# A helical minibinder against an Alkalispirochaeta FHA domain

The binder covers a surface of loops and a few strand residues on an FHA domain-containing protein from Alkalispirochaeta, mixing aromatic, polar and positively charged side chains. All structures and binding outcomes here are computed, and none comes from an assay.

Target, possibly one domain of the full protein: MRERKNLFSQDTFISGGDDDLVIQKAATIRCGLKPLLEAHGKSKALSRKSIGIGRDKHNGVIIADPQVSKFHAIITFKKGDAFIKDTGSTNGTLVNGEKLPTNKPRLLKDQDLVIVGTTRLTIRY

Starting 85-residue binder: SPEEEREELVESVVEDVSLFMENVFEDEGKEPSEEDLRRMRRLIRRVARKVGPDNQKYVMAFMVKLIEGKADEDDIGHARKVFEQ

Predicted starting complex, target first:
């Protein structure tokens, strides 16, 4: 009988991301067909359909802000549109000053200001 | 019904967390089989039902700790505690 390797085994997990961009205070998310994260004079492609936002290194948008949850929100790109969903964050997610309900996707519009903790994410299409 | 609405929310969490974990595996150079993905989705669903669909962050944290070897499937009953570690 063939021994089956568990998906969750402790085999070496090598963190990629020598080019990872860690956000401090502010960033721009450019949406559309080729989304980008822009901050600190650098940019990073957001080439996955679903991107995590939070302090944890497994997010696509990594934020160094102690008021941001490890897994704070998810942004999903669909046919050129972007949707944000708060995933149960401790301090909430604001879009243009309005706190999002937990787990309800919100369509992001050009020039929306998303606030997580004390960090500002400006949305541009 | 309330039960149907809760299960719809749970399935929404399963979909979101499954996509998140697939990205994590791709970033780490892993290529899980279809069977591995089905097992992962079943596990995500059990955790989501345990902690509730409004607590997606705990589901995500638990799944990450599993792949880091800092938790195992026996810890599902204490998924919130695993997150806080």
């Amino acid at each position: 009988m063939r021994e089956r390797k568990n998906l969750f085994s402790q085999d070496t997990f090598i963190s990629g991301g020598d080019d990872d961009l860690v956000i401090q205070k502010a960033a721009t998310i450019r949406c559309g067909l080729k989304p980008l994260l822009e901050a600190h004079g650098k940019s990073k492609a957001l080439s996955r359909k679903s991107i995590g936002i939070g302090r944890d290194k497994h997010n696509g948008v990594i934020i160094a802000d102690p008021q941001v949850s490890k897994f704070h929100a998810i942004i999903t790109f669909k046919k050129g549109d972007a949707f944000i969903k708060d995933t149960g964050s401790t301090n909430g997610t604001l879009v243009n000053g309005e706190k999002l309900p937990t787990n309800k996707p919100r369509l992001l519009k050009d020039q929306d200001l998303v606030i997580v903790g004390t960090t500002r994410l400006t949305i541009r299409y | 019904s309330p039960e149907e609405e809760r299960e719809e929310l749970v399935e929404s969490v399963v979909e979101d967390v499954s996509l998140f974990m697939e990205n994590v595996f791709e970033d780490e150079g892993k290529e899980p089989s279809e069977e591995d993905l089905r097992r992962m989705r079943r596990l995500i669903r059990r955790v989501a039902r345990k902690v509730g669909p409004d607590n997606q962050k705990y589901v995500m944290a638990f799944m990450v700790k599993l792949i880091e070897g800092k938790a195992d499937e026996d810890d599902i009953g204490h998924a919130r505690k695993v997150f806080e570690q």

Each step mutates the parent sequence, the best binder so far, which is replaced only when predicted binding improves.

## Helices 1 and 3 across the target face

In step 1, swapping E28N and L66Y into the parent sequence leaves predicted binding about the same. The shorter Asn28 still touches target Phe13 but loses Ile14, while Tyr66 trades target Phe8 for Asn6 and Leu7, including hydrogen bonds. The gains may offset the losses.

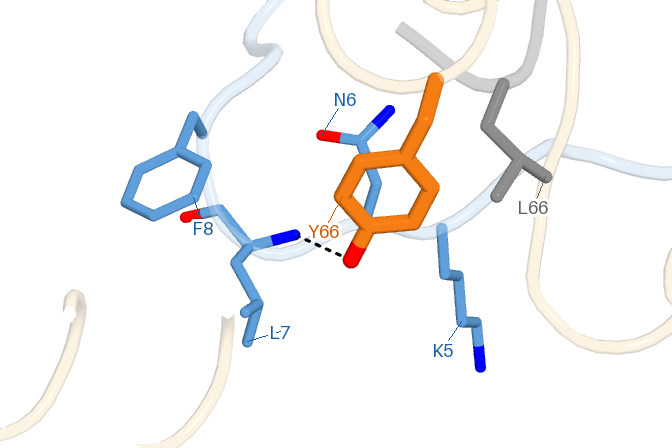
L66Y beside target Asn6, Leu7 and Phe8, with the old side chain gray, the new one orange and target residues blue. These views use one predicted model apiece and draw its polar contacts as dashes; a bond that most other predictions lack is treated as absent in the text.

Step 2 combines F20D and Q56F, and the prediction is sharply reduced binding. No reliable bound arrangement emerges. In the parent sequence, Phe20 lies against target His58 and Phe71, and Gln56 against Lys85 and Thr87. A charge in the aromatic patch or a bulky ring at position 56 could be responsible.

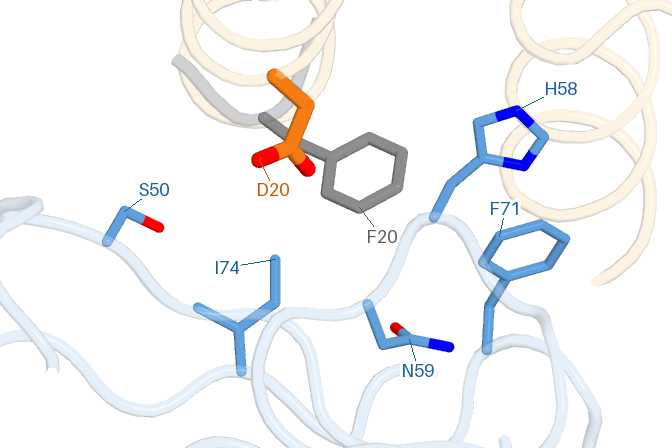
F20D, laid onto the earlier pose, near target His58, Phe71 and Ile74.

With S12M in step 3, the binder is modelled to hold the target about as well. Its pose shifts, and a hydrogen bond to target Lys85 gives way to nonpolar contact with Pro105, so that bond appears dispensable.

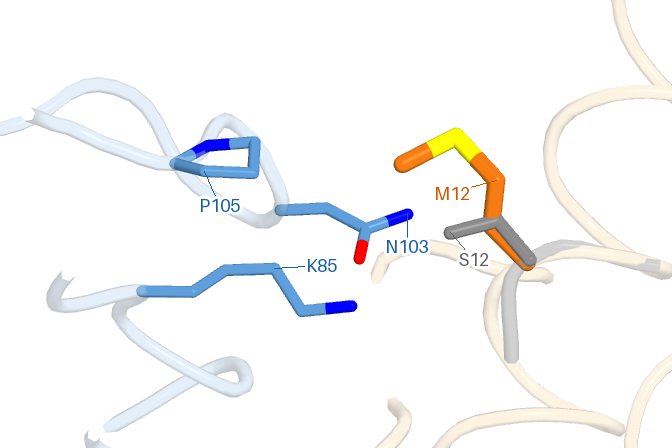
S12M near target Lys85, Asn103 and Pro105.

One would expect the M60F variant of step 4 to bind just as tightly as the parent sequence. The ring meets the same target residues as methionine, Phe71, Ile74 and Thr87, suggesting that either large hydrophobic side chain fits. Binder Gln56 loses its hydrogen bond to target Lys85 at no evident net cost.

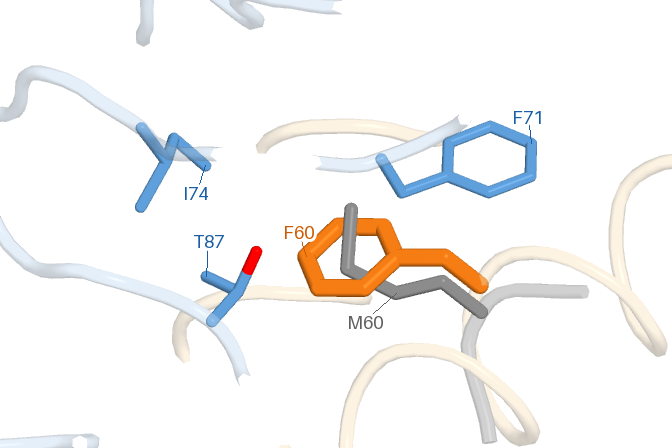
M60F with target Phe71, Ile74 and Thr87.

Introduced in step 5, E68D does not appreciably alter predicted binding. The shorter acid hydrogen-bonds to target His58, where glutamate rested against it.

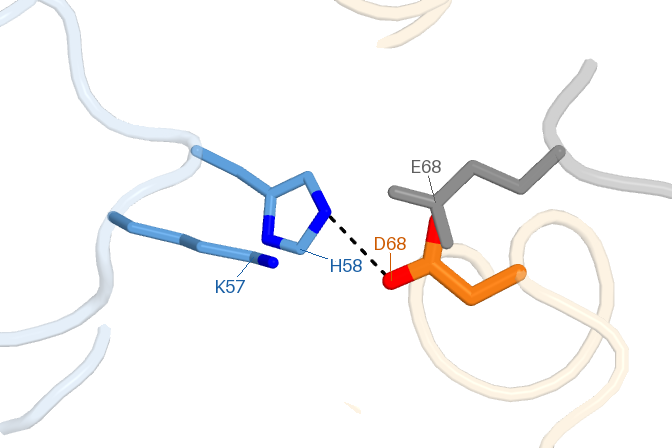
E68D beside target Lys57 and His58.

For D16W in step 6, the prediction is much weaker binding. Asp16 forms a salt bridge with target Lys85, whereas tryptophan contacts Gly52, Phe71, Ala73, Ile74 and Thr87 in a different pose. The new contacts apparently cannot make up for the lost charge pair and original placement.

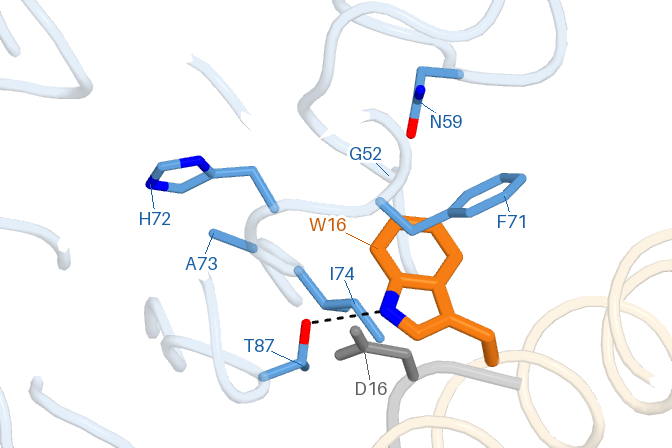
D16W near target Phe71, Ile74 and Thr87, with the old binder laid onto the new pose.

With F20L and E26S in step 7, the binder's modelled grip is far worse. Leu20 leaves target His58 and Phe71 for Ser50, Ile51 and Ile74, and Ser26 cannot keep glutamate's salt bridge to target Arg48. The pose shifts, and binder Asp27 loses its bridge to Arg48 too. Position 20 may need a ring, although the mutations are not separated.

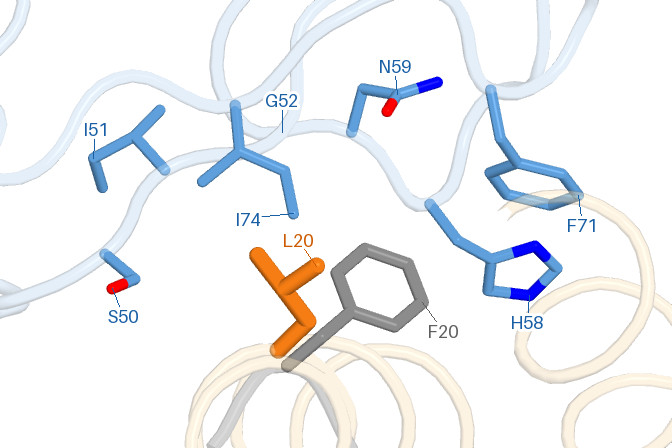
F20L among target Ser50, Ile51, His58, Phe71 and Ile74.

The step 8 variant, D54N with E68K, is expected to bind about as tightly as the parent sequence. Asn54 settles against target Thr102, which aspartate only grazed. Lys68 rests on target His58 as glutamate did, suggesting that charge matters little there.

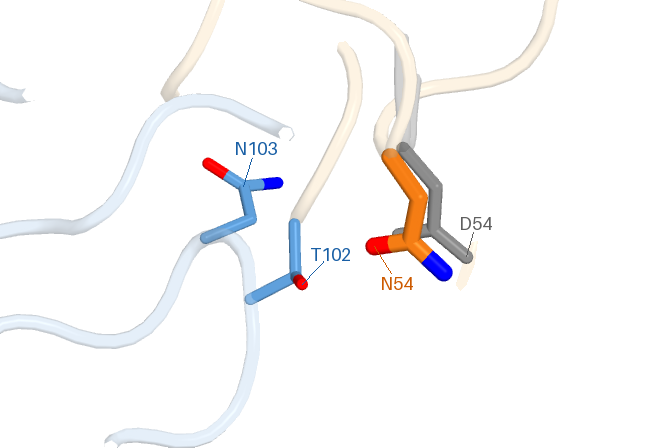
D54N near target Thr102 and Asn103.

## The target's N-terminal segment and the strand-side contacts

In step 9, R39A and M63K together severely impair predicted binding, leaving no dependable pose. Ala39 removes a like-charge approach to target Arg4, but also a hydrogen bond to Asn6. Lys63 puts a charge where methionine met target Phe8, a plausible but unisolated cause.

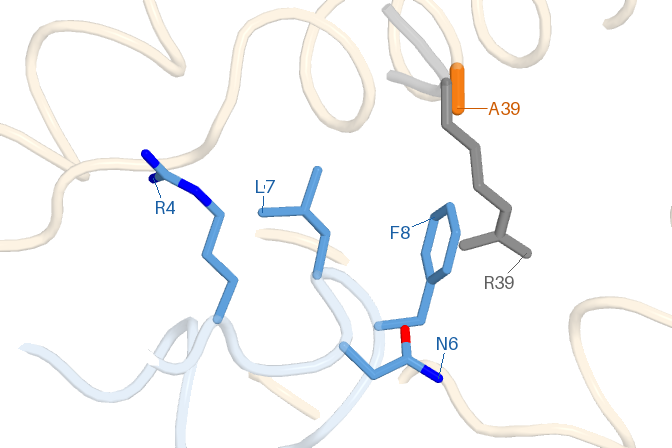
R39A near target Arg4, Asn6, Leu7 and Phe8.

Step 10 tests N23I alone, and computed binding falls steeply. Asn23 lies against target Arg48 and hydrogen-bonds to the backbone of Ser50. The variant finds no convincing pose, probably because branched, nonpolar isoleucine cannot supply side-chain hydrogen bonds to this loop.

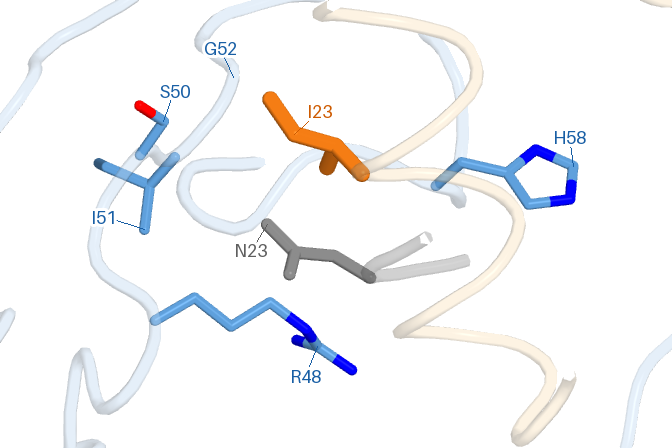
N23I beside target Arg48, Ser50 and Ile51.

Carrying D16Q and G69Y in step 11, the binder is predicted to hold the target far less well, and its placement is uncertain. Neutral Gln16 cannot form the salt bridge to target Lys85, echoing step 6. Tyr69, however, adds bulk to a binder loop where glycine only brushed target Gln10, and could also contribute.

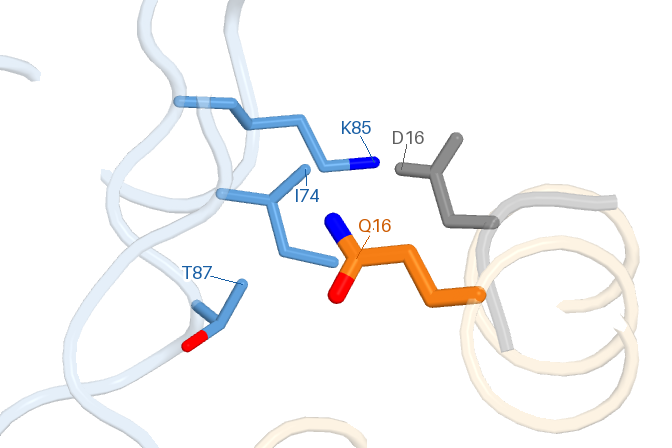
D16Q, laid onto the earlier pose, near target Ile74, Lys85 and Thr87.

One would expect F25V with Q56D, in step 12, to bind much more weakly. No pose is trustworthy. Valine has less reach than the ring that covered target Leu7 and Phe13, and Asp56 brings a shorter, charged side chain beside target Thr87. Either could hurt.

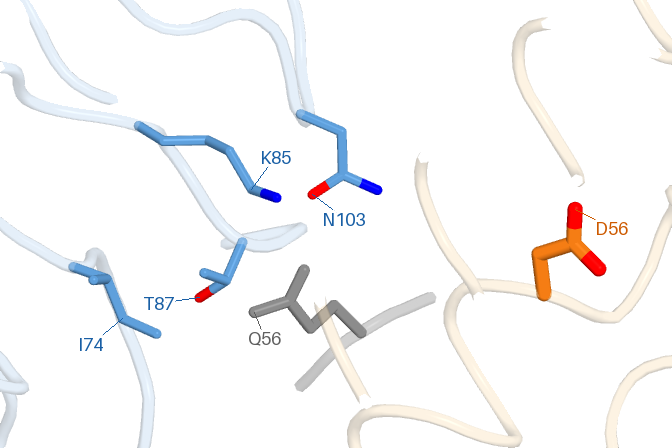
Q56D, laid onto the earlier pose, near target Lys85 and Thr87.

On its own in step 13, Q56N greatly impairs predicted binding, again without a credible pose. Asparagine keeps the amide but is one carbon shorter. Since the hydrogen bond to target Lys85 was lost harmlessly in step 4, length or fit against Thr87 is the likelier issue.

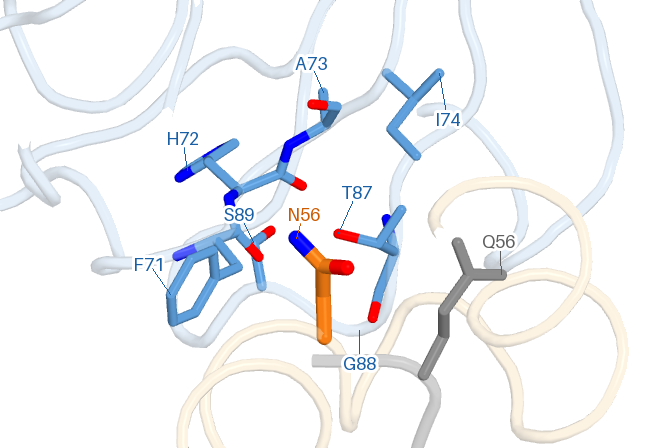
Q56N near target Ile74, Thr87 and Gly88.

## Helix ends, binder loops and the aromatic patches

For I67M in step 14, the prediction is enhanced binding, and this variant becomes the parent sequence. Isoleucine touched target Phe8 and Phe13, while methionine keeps only Phe13. Elsewhere, binder Asp16 gains contact with target Ile74, and binder Glu26 pairs with Lys49 instead of Arg48. The flexible side chain may let the helices seat better, though its own contacts do not explain the gain.

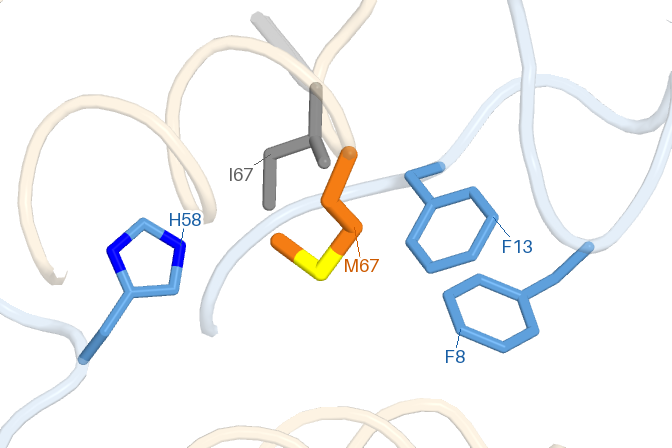
I67M with target Phe8, Phe13 and His58.

With S12A and P53L in step 15, the modelled grip is much worse. Ala12 cannot hydrogen-bond to target Lys85, while Leu53 keeps proline's backbone bond to target Asn103. Step 3 tolerated losing Ser12, so these contacts explain little. Proline may help shape its loop, but that is not tested alone.

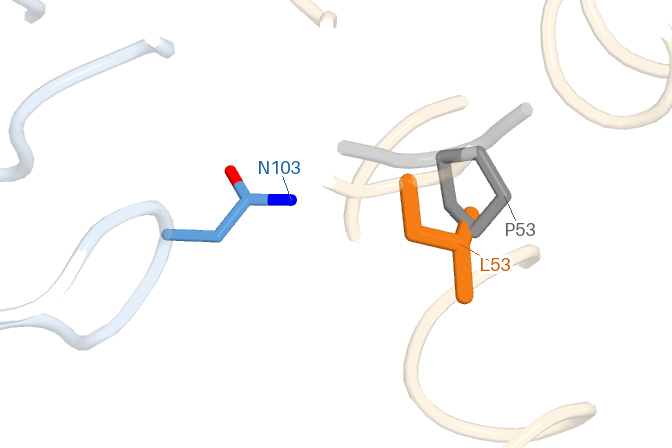
P53L beside target Asn103.

The step 16 variant, E26W with V64G, is expected to bind far more weakly and has no well-defined pose. Trp26 gives up the salt bridge to target Lys49. Gly64 removes the side chain that met target His58 and Phe71, and may also loosen helix 3.

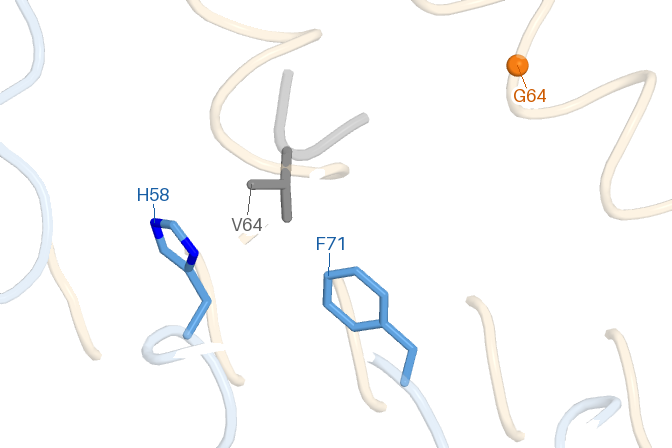
V64G, laid onto the earlier pose, near target His58 and Phe71.

Placed in the parent sequence in step 17, L9Q strongly impairs predicted binding. Leu9 only skims target Asn103, and glutamine makes no consistent target contact. The Ile74 and Lys49 contacts gained in step 14 disappear, so the effect may be indirect, perhaps through the binder's own packing.

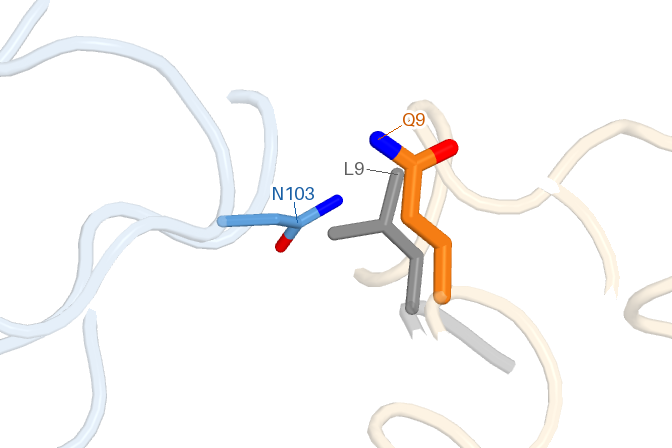
L9Q near target Asn103.

Step 18 pairs K30L with Q56M, and predicted binding improves, so both are carried forward. Leu30 leaves target Phe13 and only grazes Gln10. Met56 loses the hydrogen bond to target Lys85 but keeps its packing and backbone bond with Thr87, while binder Asp54 and Lys57 gain contact with target Thr102 and Thr87, respectively. Methionine is long and unbranched like glutamine, which may suit the site better than asparagine, aspartate or phenylalanine. Neither mutation can be credited alone.

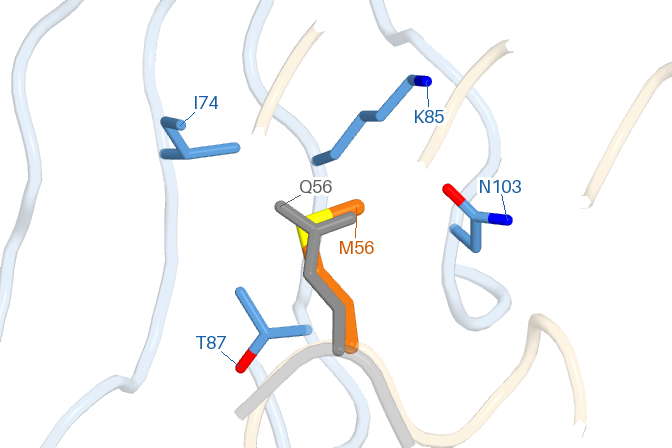
Q56M with target Ile74, Lys85, Thr87 and Asn103.

With M40K in step 19, the binder is computed to hold the target about equally well, and the parent sequence stays. Methionine touches target Leu7 and lysine has no persistent contact, so this position seems to contribute little.

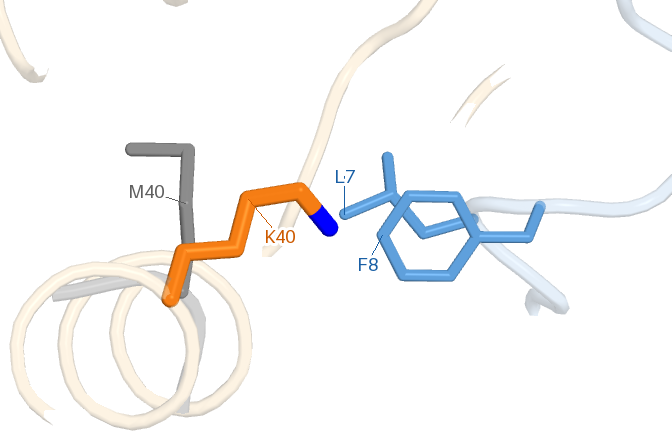
M40K near target Leu7 and Phe8.

## What the target favors

The best design is that of step 18. It carries K30L, Q56M and I67M, has a confidently modelled interface, and is predicted to bind far better than the starting binder.

Final sequence: SPEEEREELVESVVEDVSLFMENVFEDEGLEPSEEDLRRMRRLIRRVARKVGPDNMKYVMAFMVKLMEGKADEDDIGHARKVFEQ

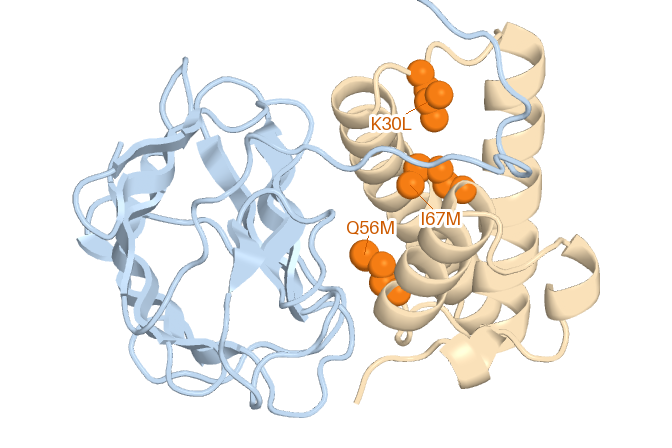
The final complex, with the target pale blue, the binder pale orange and side chains that differ from the start as orange spheres.

The predictions favor hydrophobic cover for two patches. Binder Phe20, Met60, Ala61 and Val64 cover the one formed by target His58 and Phe71, with phenylalanine also accepted at position 60. Binder Phe25, Met63, Leu66 and Met67 meet target Leu7, Phe8 and Phe13. Shrinking or charging positions 20, 25, 63 and 64 looks unfavorable, though each was changed only alongside another mutation.

Around these patches, the models favor an acid at binder position 16 facing target Lys85, and asparagine at 23 bonding to target Ser50. Position 56 appears to need a long, unbranched side chain against target Thr87, whose backbone bonds to binder residues 56 and 57. Binder positions 40 and 68 are more forgiving. The single mutations the predictions most clearly disfavor are a bulky ring at 16, isoleucine at 23, a shortened amide at 56, and glutamine in place of Leu9, even though that leucine has almost no contact with the target.